# Side-chain requirements for an antibody against a bacterial carrier domain

A protein surface that mixes exposed hydrophobic side chains with carboxylates poses a chemical problem: a binder must cover the nonpolar atoms without leaving nearby charges deprived of both water and a partner. The site examined here, on a carrier domain-containing protein from Gammaproteobacteria, was of this kind. All structures and binding outcomes were computed, not measured.

Target sequence: MVNREIVMDYILSCLQDLVKNGVEIKPDSDLVNDLGLESIKVMDLLMMLEDRFDISIPINILLDVKTPAQLMETLLPWLENN

Starting antibody Fv: VH: QVQLVQSGAEVKKPGSSVKVSCKASGGSVNDLLISWVRQAPGQGLEWMGWILPSRGRTNYAQKFQGRVIITADESSNTAYMELNSLKSEDTAVYYCAKIIIYSSSGGGIYLAFALDIWGQGTMVTVSS VL: DIVLTQTPLSLPVSLGDQASISCRSSQSLLDPNGINNLHWYLQKPGQSPKLLIYKASERASGVPDRFSGSGSGTDFTLKISRVEAEDLGVYFCSQMGYHTPATFGAGTKLELK

Backbone model:
């Protein structure tokens, strides 16, 4: 069973590496508007998640994802069914 | 705007290797996602693979797995495609192209992939 | 792999004609949010391909509005409302995804009668 806290902590950790210094990262931060995450950095984030959880993430499930919390919620059911 | 300039035409013998370069200008190669596509004379387009230079990660078309090596070098701002064990069927124009990635109009995470900027092409002729 | 089938393979026209090119995909290219991952390229003689239409219907920068793309799922169409000499060449449809090997249609040669 995949732990929600482990998934959230890893997402936030990845974002620390990908987002400019000095920007506060919260579970409800807007990835584009608050964090300034560029599309190429989104690809980096997805690859880090795929490597950590040994999965292939369908990109199209992320179209409505705007925050780290929404990303976790979208991934959790998929991770649990794999 | 980013531009991609490729190395010149090459004539190779069967069994040899070729390494085609793709130099980026107007931006860093490490900010790009670069694809390689080839076109045999009078034929259509065939995807070979892509590289994300920032992470050194590649994805190869099954047909070329084991024969193609795609690399990038940040210091020279250049991506490379090496094709080994050349055959006459490998005679083609080889293109590098930038993969465009963009977000949806709704503001969420989304990746659409298209090839928006192409190099000029490199003719590789494999003949005895 | 996703197979893209273009028809016709050759399209003879007169300047000023309307032209229509079809691309059919072996699998749906529509995602749950209504985005079709299908693109069109034009390759003029002696040149590299250039992006013409992306996401089935969006014109690339500098592409005249006489070009339009339509369709969804498995069936897509590129239309040219009034063909000009600069439009002659080979048109390719293509799909490319993060986990999907990129594929191209065989091409449609738009040429003068």
């Amino acid at each position: 069973m995949v732990n929600r806290e482990i998934v959230m902590d890893y997402i936030l950790s990845c974002l620390q590496d990908l987002v400019k210094n000095g920007v506060e990262i919260k579970p409800d931060s807007d990835l584009v508007n608050d964090l300034g995450l560029e599309s190429i950095k989104v690809m980096d984030l997805l690859m880090m998640l795929e490597d950590r959880f040994d999965i292939s993430i369908p990109i199209n499930i992320l179209l409505d994802v705007k925050t780290p919390a929404q990303l976790m919620e979208t991934l959790l059911p998929w991770l649990e069914n794999n | 705007q980013v531009q991609l300039v490729q190395s010149g035409a090459e004539v190779k013998k069967p069994g040899s290797s070729v390494k085609v370069s793709c130099k980026a200008s107007g931006g860093s190669v490490n900010d790009l996602l670069i694809s390689w596509v080839r076109q045999a004379p009078g034929q259509g387009l065939e995807w070979m693979g892509w590289i994300l230079p920032s992470r050194g990660r590649t994805n190869y078309a099954q047909k070329f797995q084991g024969r193609v090596i795609i690399t990038a070098d940040e210091s020279s701002n250049t991506a490379y495609m090496e094709l080994n064990s050349l055959k006459s069927e490998d005679t083609a124009v080889y293109y590098c192209a930038k993969i465009i990635i963009y977000s949806s109009s709704g503001g969420g995470i989304y990746l659409a992939f298209a090839l928006d900027i192409w190099g000029q092409g490199t003719m590789v002729t494999v003949s005895s | 792999d996703i197979v893209l089938t273009q028809t016709p393979l050759s399209l003879p026209v007169s300047l000023g004609d309307q032209a229509s090119i079809s691309c059919r995909s072996s699998q749906s290219l529509l995602d749950p949010n209504g985005i079709n991952n299908l693109h069109w390229y034009l390759q003029k003689p002696g040149q590299s391909p250039k992006l013409l239409i992306y996401k089935a219907s969006e014109r690339a920068s500098g592409v005249p509005d006489r070009f339009s793309g339509s369709g969804s799922g498995t069936d897509f169409t590129l239309k040219i409302s009034r063909v000009e000499a600069e439009d002659l060449g080979v048109y390719f449809c293509s799909q490319m995804g993060y986990h999907t090997p990129a594929t191209f249609g065989a091409g449609t040669k738009l040429e003068l009668k």

Numbering is sequential along each chain. Antibody residues carry the prefix VH or VL, and unprefixed residues belong to the target. Each variant was made from, and compared with, the best design up to that point, termed the parent sequence.

In the starting model, CDR-H2 lay along the target helix bearing Met43, Asp44, Met47, Glu50 and Asp51, while CDR-H3 reached the loop around Leu62 and Val65.

## 1. VH Arg55Lys

According to the model, VH Arg55Lys probably lowered affinity. The CDR-H2 arginine had rested against Asp44 and Met47, whereas lysine met Asp44 and Met48. Charge was conserved, so the reach or flat shape of the guanidinium group may have mattered.

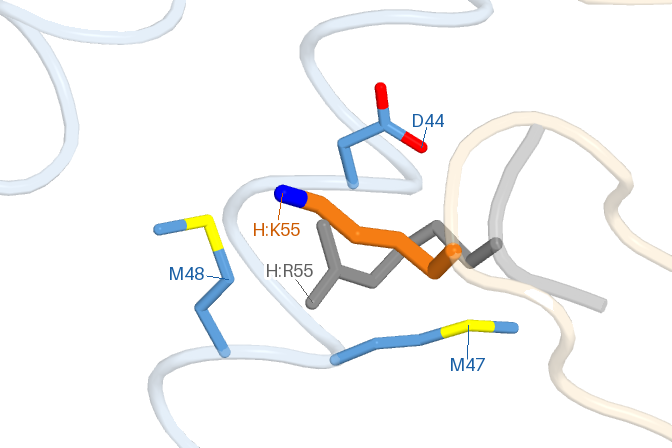
VH Arg55Lys beside Asp44, Met47 and Met48, with the old side chain gray, the new one orange and target residues blue. The close-ups each come from a single predicted structure, whose polar contacts are dashed; the text goes by what most predictions agree on, which may be fewer bonds.

## 2. VH Leu33Tyr and VH Ile101Gly

Introducing VH Leu33Tyr with VH Ile101Gly produced a large decline in predicted binding. The CDR-H1 leucine had contacted Met43, and the CDR-H3 isoleucine Ser39. The variant could not be placed reliably on the target, and the effects of added bulk and a deleted side chain could not be separated.

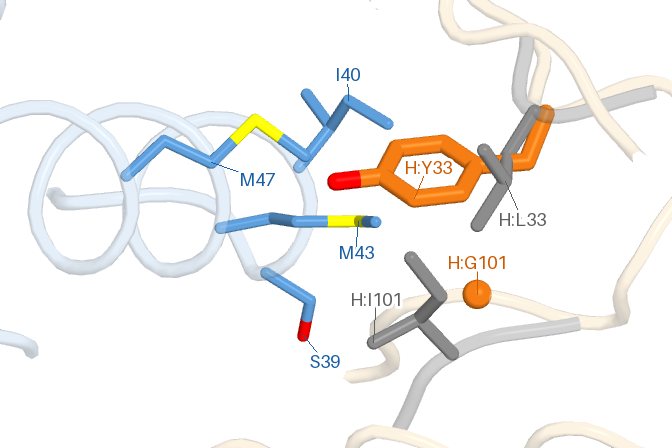
VH Leu33Tyr and VH Ile101Gly, overlaid on the earlier pose near Ser39, Ile40, Met43 and Met47.

## 3. VH Ile101Lys

Owing to VH Ile101Lys, the modelled complex weakened. Lysine exchanged the Ser39 contact for a salt bridge with Glu38, and hydrophobic contacts elsewhere were rearranged. The new ion pair apparently did not compensate for the loss of isoleucine.

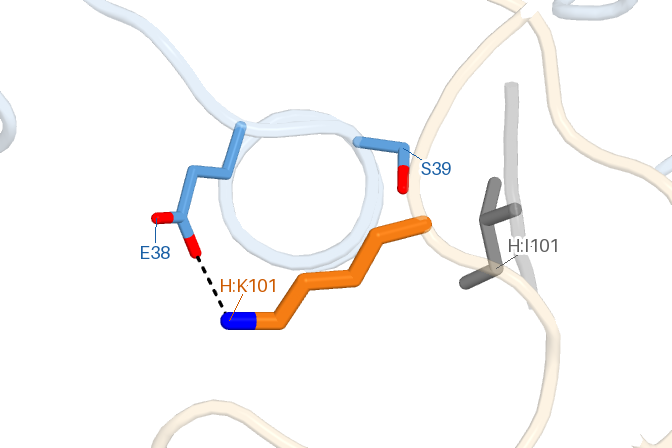
VH Ile101Lys near Glu38 and Ser39, with the old binder superposed on the new pose.

## 4. VH Leu52Tyr and VH Gly108Ala

Predicted affinity for the variant combining VH Leu52Tyr and VH Gly108Ala rose. In CDR-H2, tyrosine kept leucine's contacts with Ile40 and Met47, added Met43 and Asp44, and hydrogen-bonded to Asp44. The CDR-H3 alanine, like glycine before it, only grazed the target. The contacts pointed to tyrosine, although this variant isolated neither mutation. Both entered the parent sequence.

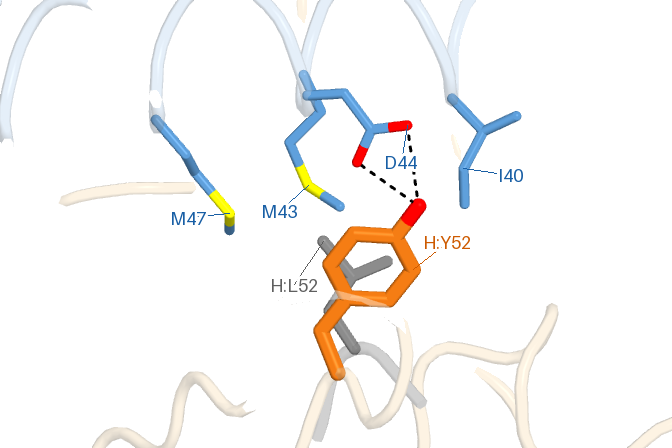
VH Leu52Tyr among Ile40, Met43, Asp44 and Met47.

## 5. VH Arg55Ser

The model indicated that VH Arg55Ser probably lowered affinity sharply. In this parent sequence, arginine lay across Asp44, Met47 and Met48 and formed a salt bridge with Asp51. Serine scarcely reached Met47, and the binder moved on the target, suggesting that this acidic, methionine-rich patch needed a long cationic side chain.

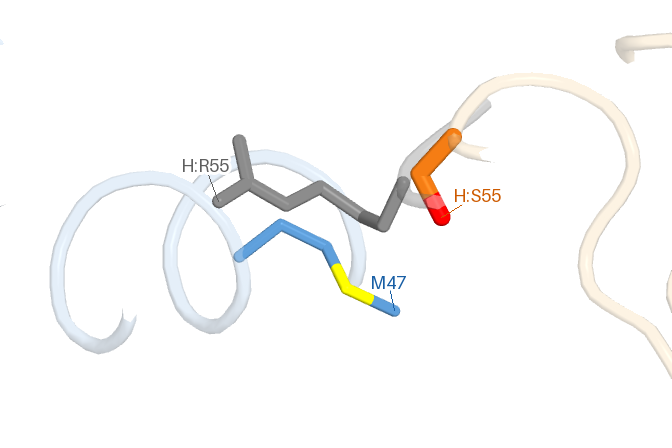
VH Arg55Ser near Met47, with the old binder superposed on the new pose.

## 6. VH Tyr52Leu

The reversion VH Tyr52Leu brought a decline in predicted binding. Leucine still touched Ile40, Asp44 and Met47 but lost Met43 and the hydrogen bond to Asp44. Because VH Ala108 remained, this comparison isolated a benefit of the tyrosine.

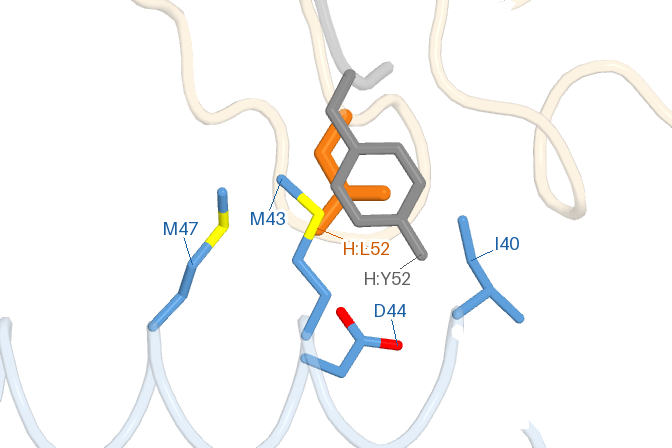
VH Tyr52Leu beside Ile40, Met43, Asp44 and Met47.

## 7. VH Tyr110Asp

As a result of VH Tyr110Asp, the modelled complex strengthened. This CDR-H3 tyrosine had only brushed Ile59 in the parent sequence, and aspartate found no consistent partner on the target, so the contacts did not explain the gain. The mutation was carried forward.

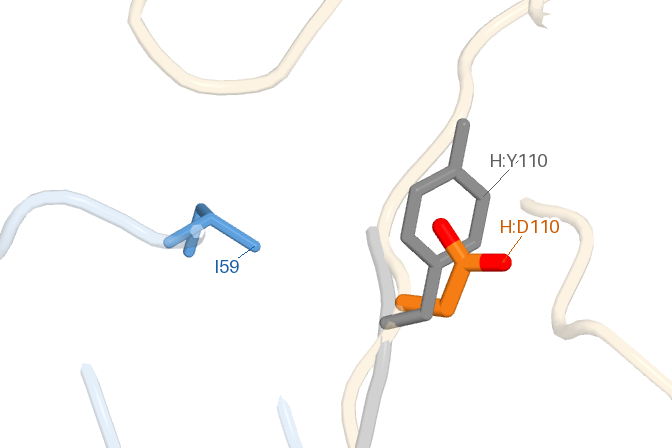
VH Tyr110Asp near Ile59.

## 8. VH Ala108Gly

Predicted affinity for the VH Ala108Gly variant stayed about the same. Both residues made only glancing contact with the loop around Val65 and Lys66. Backbone hydrogen bonds appeared between VH Ile109 and both Leu62 and Val65, without evident net benefit. The methyl group seemed dispensable, but the parent sequence retained alanine.

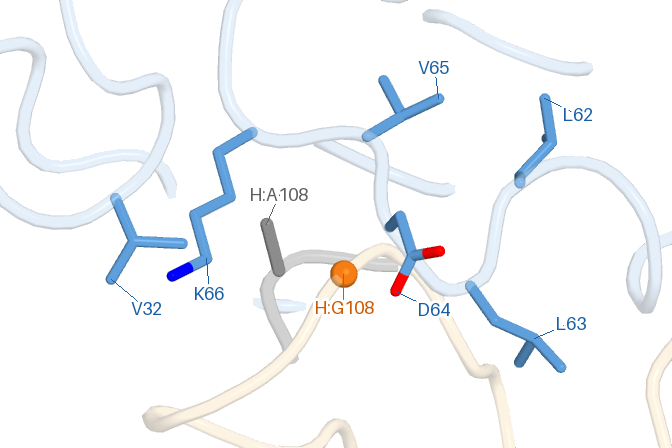
VH Ala108Gly beside Val32 and the segment from Leu62 to Lys66.

## 9. VH Arg57His

Per the model, VH Arg57His probably reduced affinity. This CDR-H2 arginine had formed salt bridges with Glu50 and Asp51, lain against Met47 and hydrogen-bonded to its backbone. Histidine touched Met47 and hydrogen-bonded to Asp51. Being shorter and mostly neutral, it presumably complemented the adjacent carboxylates less well.

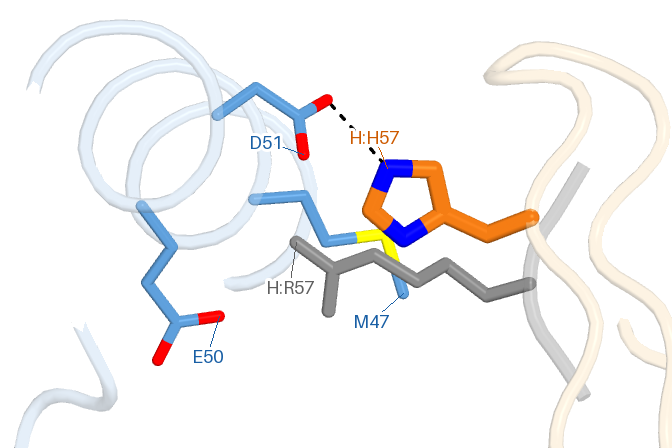
VH Arg57His facing Met47, Glu50 and Asp51.

## 10. VH Ile101Leu

Introducing VH Ile101Leu led to a decline in computed binding. Isoleucine had contacted Ser39, Ile40 and Met43; leucine lost Ser39, and VH Ile109 lost Val65, although CDR-H2 gained hydrogen bonds. Since the residues are isomers, the position of the branch probably mattered beyond hydrophobicity alone.

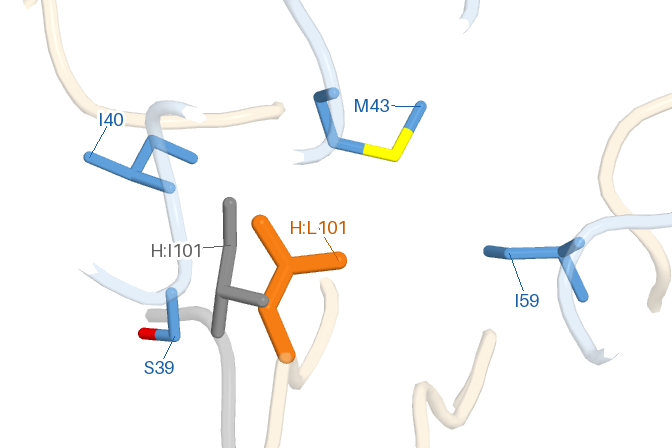
VH Ile101Leu with Ser39, Ile40, Met43 and Ile59.

## 11. VH Arg57Leu and VL Pro32Gly

Owing to VH Arg57Leu and VL Pro32Gly together, the modelled complex weakened greatly. Leucine preserved contact with Met47 but gave up the backbone hydrogen bond and the salt bridges to Glu50 and Asp51. In CDR-L1, proline had rested on Leu63, which glycine hardly reached. Lost charge pairing and a more flexible loop could each have contributed.

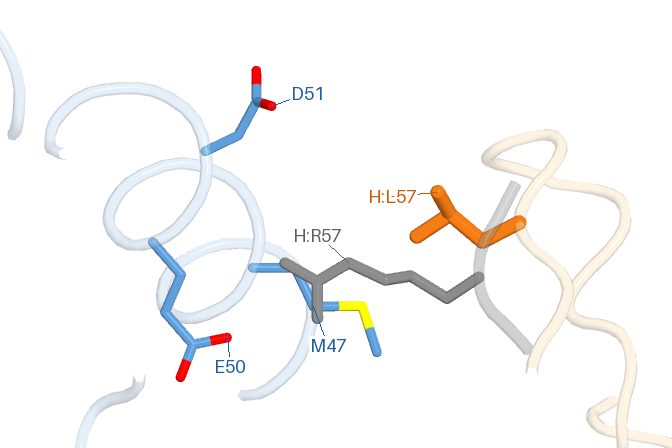
VH Arg57Leu facing Met47, Glu50 and Asp51.

## 12. VH Ile101Ser

Predicted affinity for the VH Ile101Ser variant fell. Serine hydrogen-bonded to Glu38 and kept Ile40 but no longer covered Ser39 or Met43. The binder shifted, and VL Tyr98 lost Met43 and Met47. As with lysine, a polar link to Glu38 appeared a poor substitute for a fitted hydrophobic group.

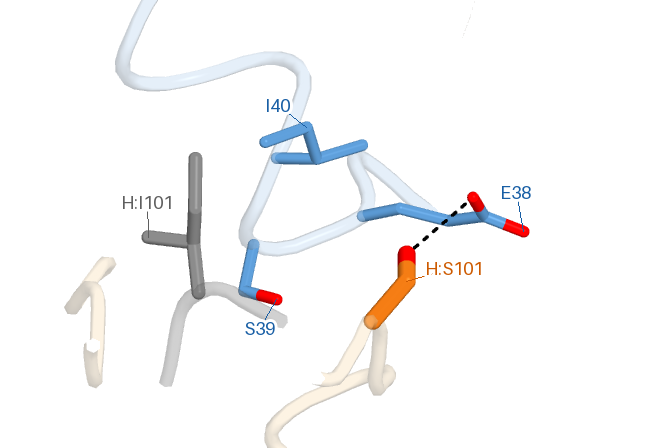
VH Ile101Ser near Glu38, Ser39 and Ile40, with the old binder superposed on the new pose.

## 13. VH Tyr52Phe

According to the model, VH Tyr52Phe probably caused a large loss of affinity. Phenylalanine retained the contacts with Ile40, Met43, Asp44 and Met47 but could not hydrogen-bond to Asp44. A new bond from VH Ser54 to that aspartate did not make up the loss, implying that the tyrosine hydroxyl itself was important.

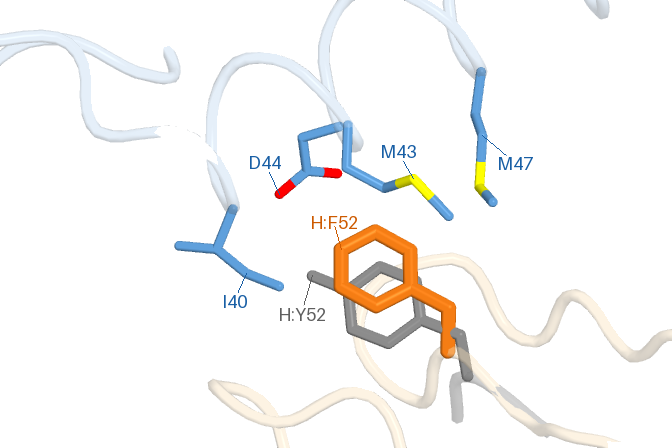
VH Tyr52Phe among Ile40, Met43, Asp44 and Met47.

## 14. VH Gly106Ser

Introducing VH Gly106Ser gave an improvement in predicted binding. This CDR-H3 position remained peripheral: glycine had skimmed Lys66, and serine lightly touched Asn33, Asp64 and Lys66. Nearby, however, VH Ala108 gained contact with Asp64, and VH Ile109 gained Leu31 and a backbone hydrogen bond with Val65. Serine may have acted indirectly by restricting the loop's conformation. It joined the parent sequence.

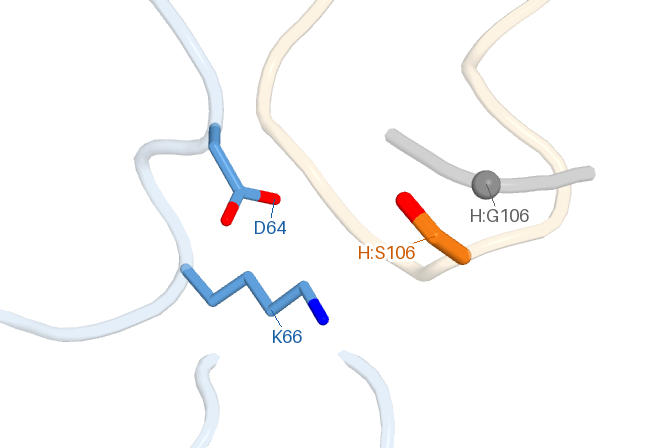
VH Gly106Ser near Asp64 and Lys66.

## 15. VH Tyr52Phe in the VH Ser106 background

With VH Tyr52Phe made in the updated parent sequence, the modelled complex again weakened greatly. The ring kept its neighbours but lost the hydrogen bond to Asp44, and CDR-H3 lost contacts with Leu46, Asp64 and Leu71. Even a new salt bridge from VH Arg55 to Asp44 did not appear to replace the hydroxyl.

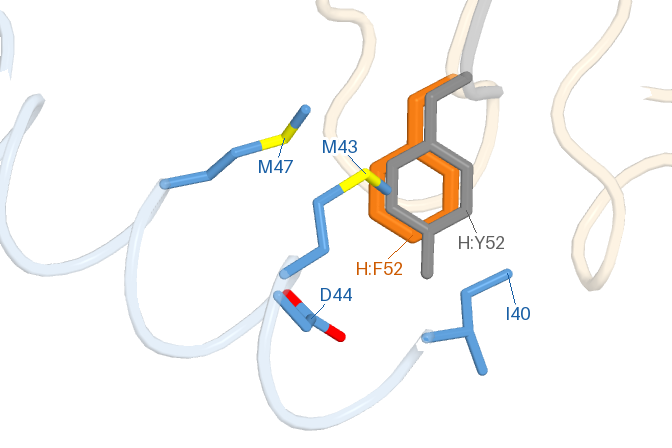
VH Tyr52Phe beside Ile40, Met43, Asp44 and Met47.

## 16. VH Ile101Met and VL Pro32Ser

Predicted affinity for the variant carrying VH Ile101Met and VL Pro32Ser dropped steeply. Methionine preserved the contacts with Ser39, Ile40 and Met43. Proline had lain against Asn60 and Leu63, whereas serine only grazed Asn60, and VH Ile109 lost its hold on Val65 and Leu71. Looser engagement of the target loop was a plausible cause, but it could not be assigned to either mutation.

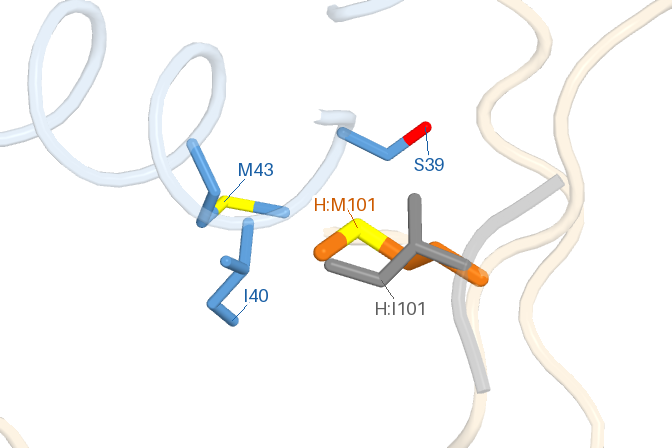
VH Ile101Met against Ser39, Ile40 and Met43.

## 17. VH Ser103Pro

Per the model, VH Ser103Pro probably lowered affinity. The CDR-H3 serine had hydrogen-bonded to Ser39, which proline merely brushed. VH Ala108 also lost Asp64, and VH Ile109 lost Leu31 and its backbone bond with Val65. Proline lacks a hydrogen-bond donor and may also have distorted the loop.

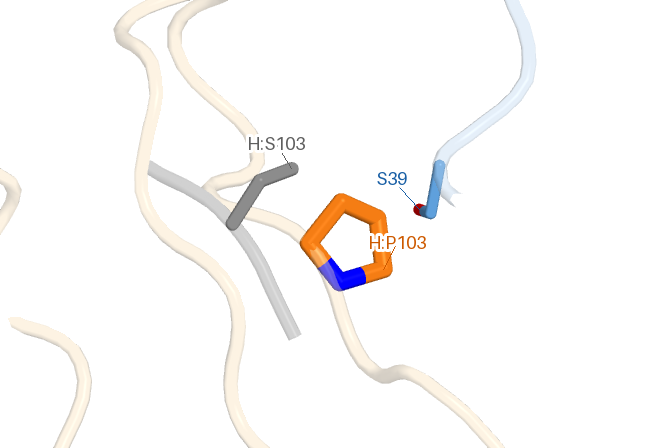
VH Ser103Pro beside Ser39.

## The resulting design and the preferences of the site

The best design was variant 14, which combined VH Leu52Tyr, VH Gly106Ser, VH Gly108Ala and VH Tyr110Asp. It was predicted to bind far better than the starting Fv, and its interface was modelled with confidence.

Final sequence: VH: QVQLVQSGAEVKKPGSSVKVSCKASGGSVNDLLISWVRQAPGQGLEWMGWIYPSRGRTNYAQKFQGRVIITADESSNTAYMELNSLKSEDTAVYYCAKIIIYSSSSGAIDLAFALDIWGQGTMVTVSS VL: DIVLTQTPLSLPVSLGDQASISCRSSQSLLDPNGINNLHWYLQKPGQSPKLLIYKASERASGVPDRFSGSGSGTDFTLKISRVEAEDLGVYFCSQMGYHTPATFGAGTKLELK

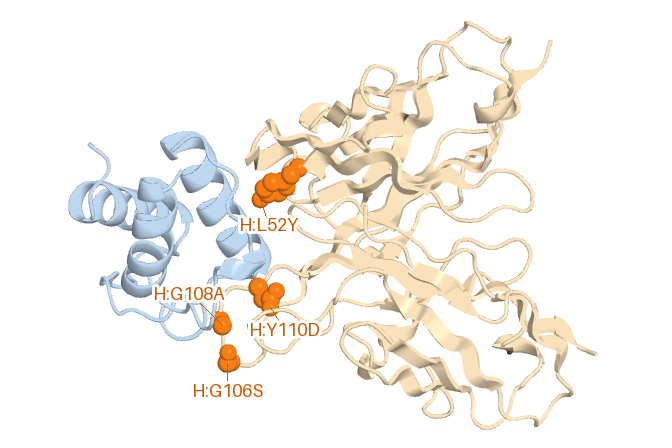
The final complex, with the target pale blue, the binder pale orange and side chains differing from the start as orange spheres.

The predictions favored a binder that covered Met43 and Met47 while supplying partners to the neighbouring carboxylates. This meant an aromatic ring with a hydroxyl for Asp44 at VH 52, and arginines at VH 55 and VH 57, the latter pairing with Glu50 and Asp51. In CDR-H3 they favored β-branched isoleucine at VH 101, serines at VH 103 and VH 106 and, for unclear reasons, aspartate at VH 110; VH 108 accepted alanine or glycine. VH Ile109 and VL Tyr98 made broad contacts but were never varied, and support for VL Pro32 came only from paired mutations.

The predictions disfavored removing the VH Tyr52 hydroxyl, replacing either arginine with a shorter residue, placing proline at VH 103, and trading the fit of VH Ile101 for a different branch or a polar contact with Glu38.